Minibinder mutants against a Pseudoalteromonas negative transcriptional regulator

The target is a negative transcriptional regulator from Pseudoalteromonas, or possibly one domain of it.

Target sequence: MYPPAHYQSDNTALLNTLVAEFPLATVMFQQDNSGWPHISHLPFIWHDGKLLGHLSRAHPLALELNRQETTIKLIFNGPDGYISPNYSQQEQKVPTWNYAKLVVDGSAKSVSEPQEKIALMTVISDHFEHQLAQQFATQPWLMSALSTPNLSAMLNAISVFTIEVTALHGHLKLSQNKSAVTVGKICQQLTKHQQPALARIIKMAQA

Starting binder sequence: SRPVLIYALDSDGEVVALENPFDDDDRARRREEIDVEDPDGRLRRARLAAAVTTSSGREVVVYRIID

Backbone model:
Amino acid sequence: MYPPAHYQSDNTALLNTLVAEFPLATVMFQQDNSGWPHISHLPFIWHDGKLLGHLSRAHPLALELNRQETTIKLIFNGPDGYISPNYSQQEQKVPTWNYAKLVVDGSAKSVSEPQEKIALMTVISDHFEHQLAQQFATQPWLMSALSTPNLSAMLNAISVFTIEVTALHGHLKLSQNKSAVTVGKICQQLTKHQQPALARIIKMAQA
Amino acid sequence: SRPVLIYALDSDGEVVALENPFDDDDRARRREEIDVEDPDGRLRRARLAAAVTTSSGREVVVYRIID
């Protein structure tokens, strides 16, 4: 298993934050045993204990899911940044990168029933619109703004699928082995340098 | 206070009705069967086929036309 054990985590709150705030995952699946896997970037949310995703019906993953349930790997990409030794006034003596990734192993299965498809697309749309509306104190867009012909056309152009998760692996390098004082100095500089998301994730790793 | 979004689908899975009400007890009870007006103006009988609650607490209910 890579990375090394001290960069791995079972911190549920931090891992859930990676999905909630960085939902656009790198997606990999192997269609046959030859060559490189297919790679895409797709958004996912948690729903009913599974990851829920959608994509164009023409996408290679959508075509494979029409044939069978598909083994899949996801990478959620949290914030990252170069950490200068200057940030901690040389307490960290060598430069490094900090980063937060969540690697997910699972099995993907298409949603075939039209009633489930439209219900779950509404779940997806509501999730992102609600998140945006809360963050900026604005009104969400609702799927009811579409005419019924436009709604049907949109739904016919996409596939909806769920992922049964079999493993979660946190790949974290977040100055976890540094003192609270060192981390505080690093996070203060990251915030000053307009990287507050990385600073916040580093702080969450200290808790 | 939570809005309910109601879809009705025909036998081909096409959306034929959409309702976004902010009231009242009938929809909150999720009636097993309802009447919906299709695009031709005909009343059609529809049966509850799916229901979910979103992360924001919005209820979504989907009916399928059965006549």

All structures and binding outcomes here are computed predictions, with no experimental measurements behind them.

The first mutant of the starting binder, our initial working design, is G13M/N20L. Both are loop positions: G13 grazes target P114, and N20 grazes target L142 and S144. G13M/N20L greatly weakens predicted binding. The mutant has no reliable placement on the target. The loop may need glycine's flexibility, or position 20 a polar group, but the pair cannot separate these explanations.

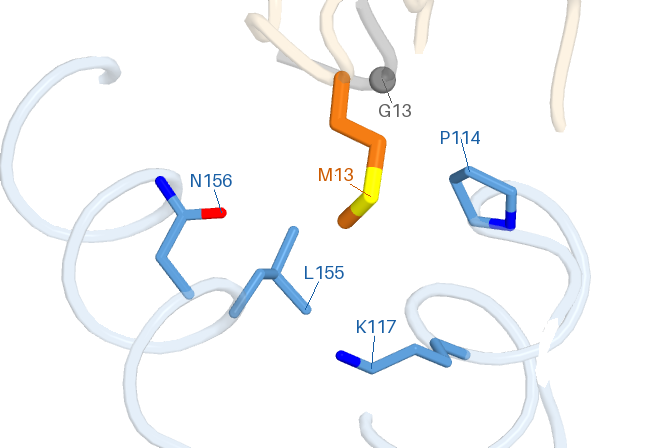
G13M near target P114, K117, L155 and N156, with the old side chain in gray, the new one in orange and target residues in blue. In every panel, a dashed line is a polar contact in that particular model; some don't hold up in repeat predictions, and the text doesn't count them.

In L5A/E14I, L5 on the binder's first strand lies at the fringe of target T122 and S144, while loop residue E14 hydrogen-bonds to target S152 and N156. Note that L5A/E14I is expected to weaken the complex severely. No dependable binding mode emerges. Isoleucine cannot make glutamate's hydrogen bonds, a plausible cause, though L5A may contribute.

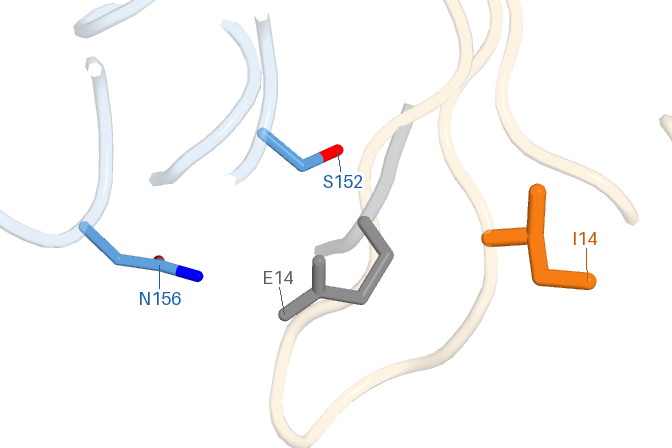
E14I laid onto the working design's pose, beside target S152 and N156.

E14L changes only the glutamate that bonds to target S152 and N156. Predicted binding after E14L is greatly reduced. Again the binder has no clear position. Replacing E14 alone is enough to do this, probably because a hydrocarbon side chain offers nothing to the target's hydroxyl and amide.

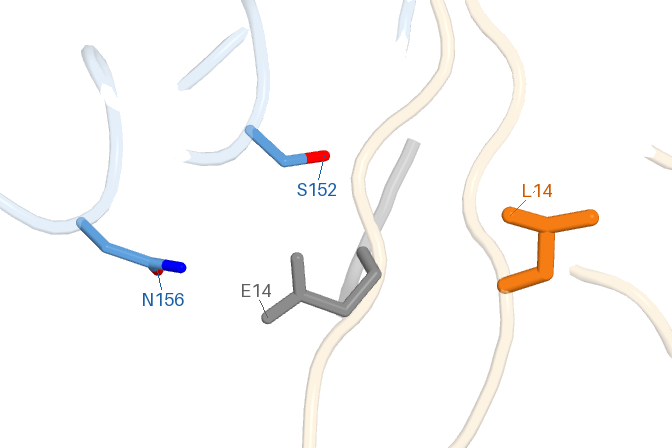
E14L laid onto the working design's pose, beside target S152 and N156.

T54K alters a fourth-strand threonine that rests against target V123 and D126 and hydrogen-bonds to D126. Judged against the working design, T54K confers sharply diminished predicted binding. The modelled complex is too uncertain to show contacts. Although lysine could pair with aspartate, it is probably too long for a spot where compact threonine both packs and bonds.

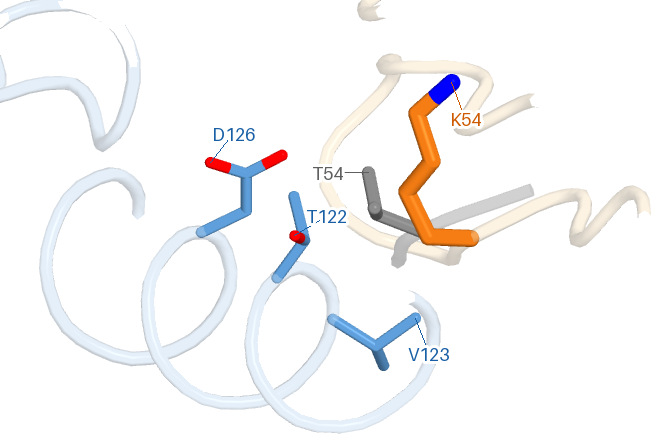
T54K with target T122, V123 and D126.

In S55A/R64E, loop residue S55 brushes target D126 and H127, and R64 on the fifth strand hydrogen-bonds to target Q115. Our model suggests that S55A/R64E hinders recognition of the target. A55 only skims D126, and E64 only skims Q115. The lost hydrogen bond is a likely cost, although neither mutation is tested alone.

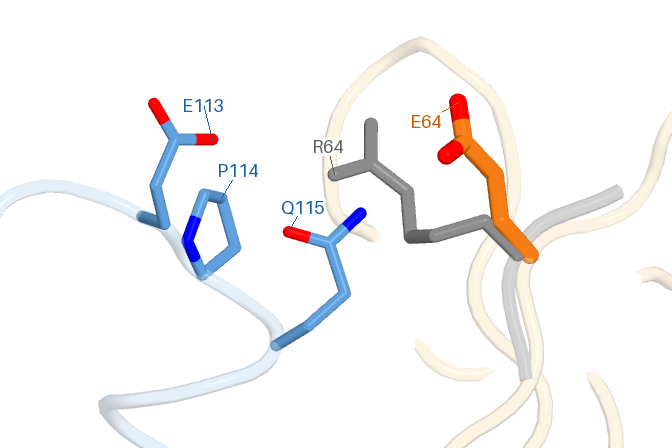
R64E with target E113, P114 and Q115.

V15Q/V52M replaces two valines. V15, in a loop, packs against target T148 and L151 and bonds to S152 through its backbone; V52, on the fourth strand, sits on target A119 and V123. Predicted affinity following V15Q/V52M falls steeply. No trustworthy arrangement remains. Both sites seem suited to short nonpolar side chains, and either longer replacement could be responsible.

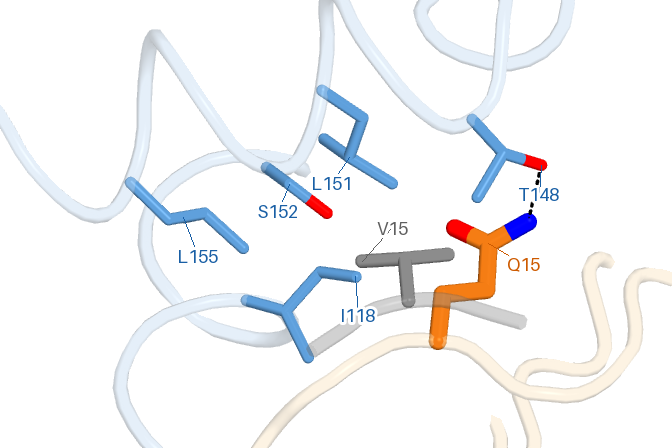
V15Q with target I118, T148, L151, S152 and L155.

E14Y/L18Y changes the hydrogen-bonding partner of target S152 and N156, along with a second-strand leucine that contacts target S144 and L151. E14Y/L18Y weakens predicted binding. Y14 leans on S152 without either hydrogen bond. Y18 spreads over target S144, S147, T148 and L151 and bonds to the backbone of L146 and S147, while binder R58 loses touch with target L142. The added contacts may not repay the loss of E14, or the bulk at 18 may itself be a burden.

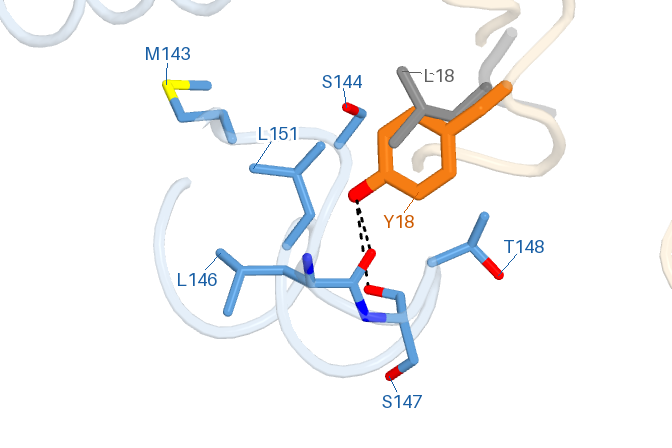
L18Y with target M143, S144, L146, S147, T148 and L151.

L5I/Y7F lies on the first strand. L5 is marginal to target T122 and S144, while Y7 packs against target I118 and L151 and hydrogen-bonds to T122. Note that L5I/Y7F is expected to strengthen the complex. F7 keeps the packing without the hydrogen bond, and I5 just reaches T122. This largely nonpolar patch may prefer a ring with no hydroxyl to bury, and isoleucine generally suits strands, so either could help. L5I/Y7F becomes the working design.

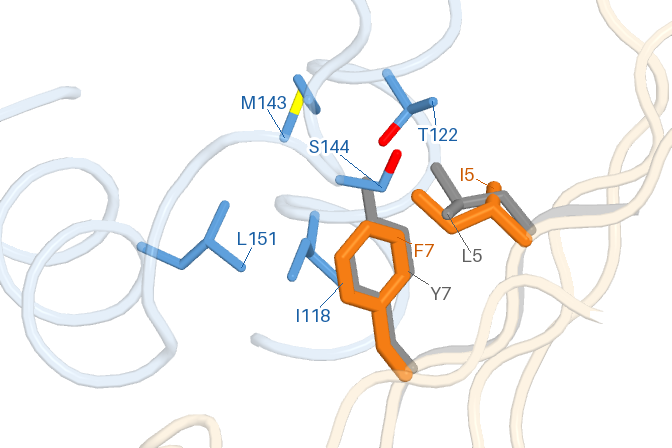
Y7F and L5I with target I118, T122, M143, S144 and L151.

L9F enlarges a first-strand leucine that rests on target P114 and Q115. Predicted binding after L9F is much reduced. F9 keeps both contacts and adds target I118, and the contact with target A119 passes from binder V60 to V62. The contacts do not explain so large a drop, though the ring may nudge the sheet out of place.

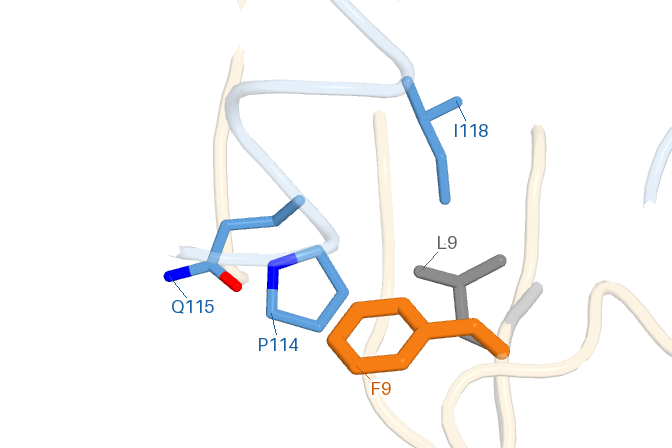
L9F with target P114, Q115 and I118.

In A50K/R58H, fourth-strand A50 touches target Q115, while fifth-strand R58 forms a salt bridge with target D126 and packs against L142. Relative to the working design, A50K/R58H confers diminished predicted binding. K50 touches Q115 and also target E116. H58 packs against D126 and hydrogen-bonds to it, but the salt bridge and L142 contact are gone, which may outweigh anything lysine adds.

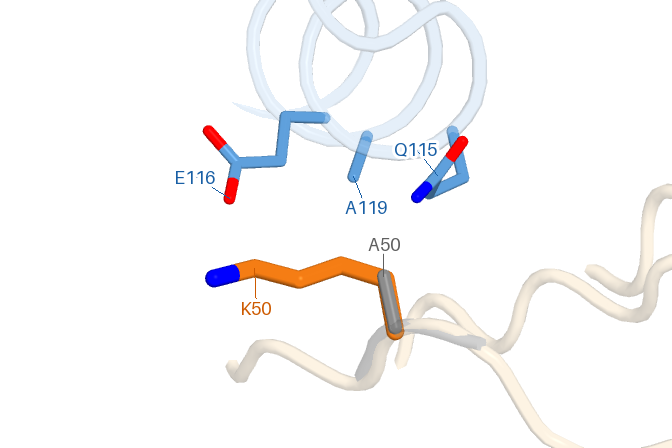
A50K with target Q115, E116 and A119.

G13V changes the loop glycine that lies just within reach of target P114. Our model suggests that G13V severely hinders recognition of the target. As with G13M/N20L, the binder finds no convincing placement. Since G13 contributes little contact, it probably allows a backbone turn or close approach that larger residues cannot, positioning its neighbours E14 and V15.

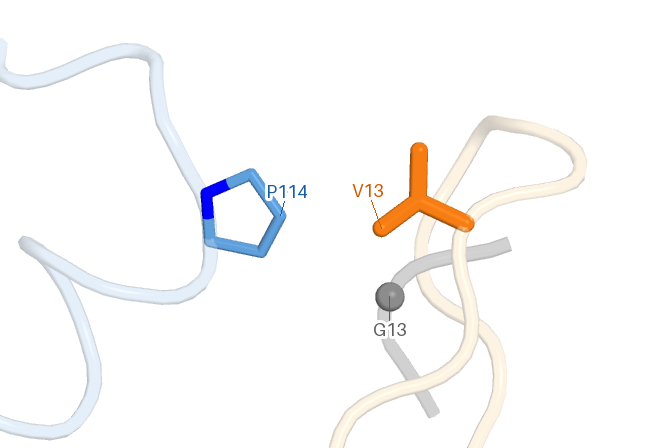
G13V laid onto the working design's pose, near target P114.

L18A shortens the second-strand leucine, which in the working design packs against target S144. Predicted affinity following L18A increases. A18 still touches S144, binder F7 gains target M143 and S144, and binder N20 now hydrogen-bonds to S144. Less bulk appears to let the neighbours settle closer, consistent with tyrosine here failing to lift E14Y/L18Y. L18A joins the working design.

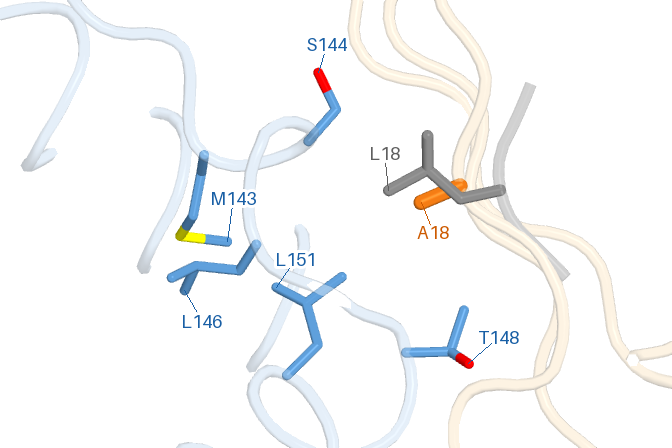
L18A with target M143, S144, L146, T148 and L151.

V15G/A49G removes two side chains. V15 lies against target T148 and L151, with a backbone bond to S152, and fourth-strand A49 touches target Q115. V15G/A49G greatly weakens predicted binding. The complex has no well-defined geometry. The glycines give up packing and probably loosen both loop and strand, with the share of each unknown.

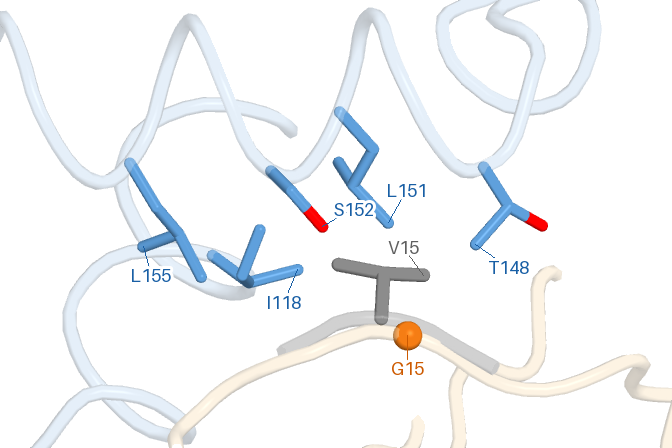
V15G with target I118, T148, L151, S152 and L155.

R58K/V60M is on the fifth strand, where R58 contacts target L142 and D126, forming a salt bridge with the latter, and V60 rests on target T122. Note that R58K/V60M is expected to weaken the complex substantially. K58 retains the salt bridge and L142 contact, M60 extends to target A119, and binder S56 gains a backbone bond to D126. However, binder A18 and N20 both lose target S144. Methionine may prop the sheet away from the target, but lysine cannot be ruled out.

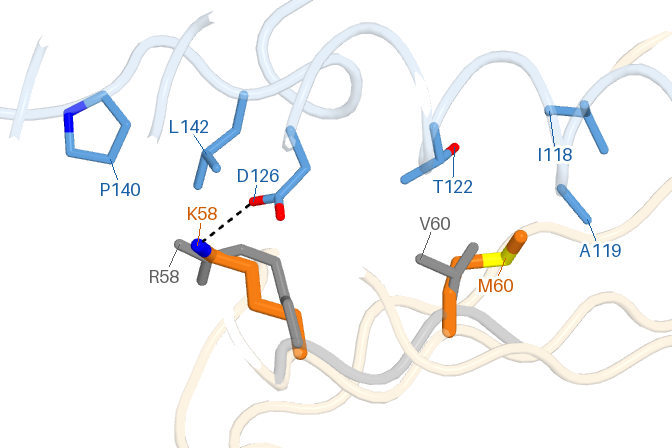
R58K and V60M with target I118, A119, T122, D126, P140 and L142.

V62L lengthens a fifth-strand valine nestled against target Q115, I118 and A119. Predicted binding after V62L is sharply reduced. No credible pose is found. The fit against this helix is apparently too tight for one more carbon or a different branching pattern.

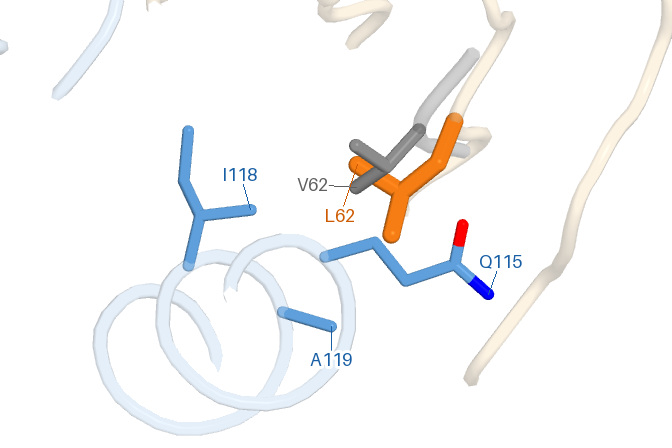
V62L with target Q115, I118 and A119.

R58H, now alone, replaces the arginine that packs against target D126 and L142 and pairs with the charge of D126. Judged against the working design, R58H confers diminished predicted binding. H58 again touches and hydrogen-bonds to D126, and binder F7 picks up target T122. Shorter and mostly uncharged, histidine supplies neither the salt bridge nor the reach to L142, which likely explains the decline.

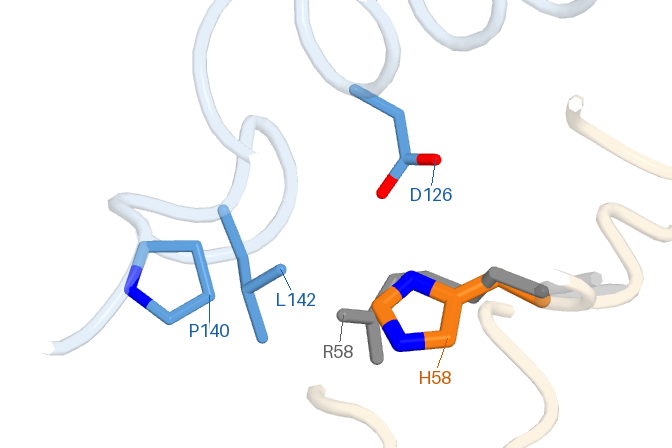
R58H with target D126, P140 and L142.

N20S/S56Y changes two loops. N20 hydrogen-bonds to target S144, while S56 hydrogen-bonds to target D126 and touches H130. Our model suggests that N20S/S56Y enhances recognition of the target. S20 keeps the S144 bond. Y56 gives up D126 but lies across target H127, H130 and Q131, bonding to Q131. Binder P3 and I5 also gain target L142, and I5 packs against T122. The ring may cover more of the helix while the smaller serine permits a closer fit, but their effects are not separated. Both mutations are kept.

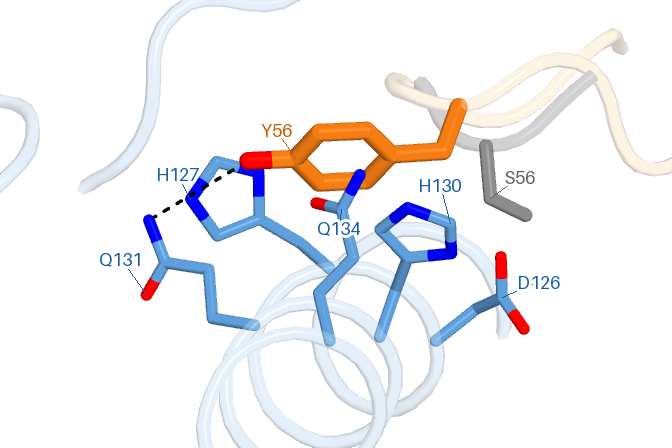
S56Y with target D126, H127, H130, Q131 and Q134.

The best design overall is L5I/Y7F/L18A/N20S/S56Y, with a confidently modelled interface and far better predicted binding than the starting binder.

Final binder sequence: SRPVIIFALDSDGEVVAAESPFDDDDRARRREEIDVEDPDGRLRRARLAAAVTTSYGREVVVYRIID

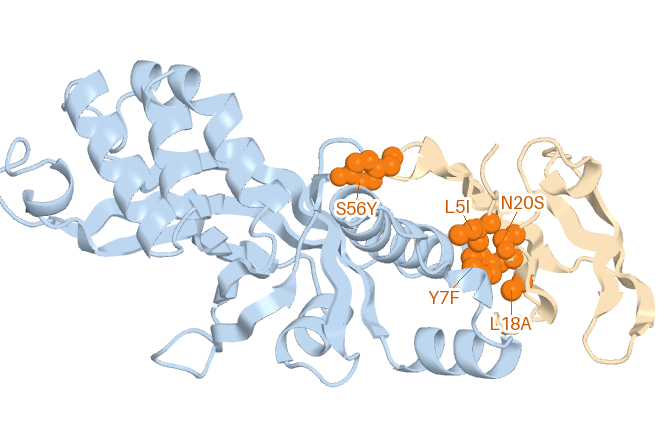
The final complex, with the target in pale blue, the binder in pale orange and side chains that differ from the start as orange spheres.

For this target, the predictions favor a closely fitting sheet with nonpolar side chains at its centre. Binder F7 covers target I118, T122, M143, S144 and L151, with I5 beside it on T122 and L142. Binder L9, V52, V60 and V62 line the helical surface from target P114 to V123, and V15 meets target T148 and L151. A small residue at binder position 18 appears to let its neighbours reach the target around S144.

Around this centre, the predictions favor specific polar partners: E14 for target S152 and N156, compact T54 and long, positive R58 for target D126, and probably R64 for target Q115. The best design also has a small hydrogen-bonding residue at 20 for target S144 and a tyrosine at 56 for target H127, H130 and Q131, though these are supported only as a pair.

The predictions argue against replacing G13, putting a hydrophobic residue at 14, shortening R58 to histidine, or enlarging L9, T54 or V62. Changes at V15, V52 and V60 also fare poorly, but are seen only in double mutants. Extra contacts from a larger side chain do not by themselves mean better predicted binding: added bulk appears tolerable at the edge, at 56, and costly within the tightly packed sheet.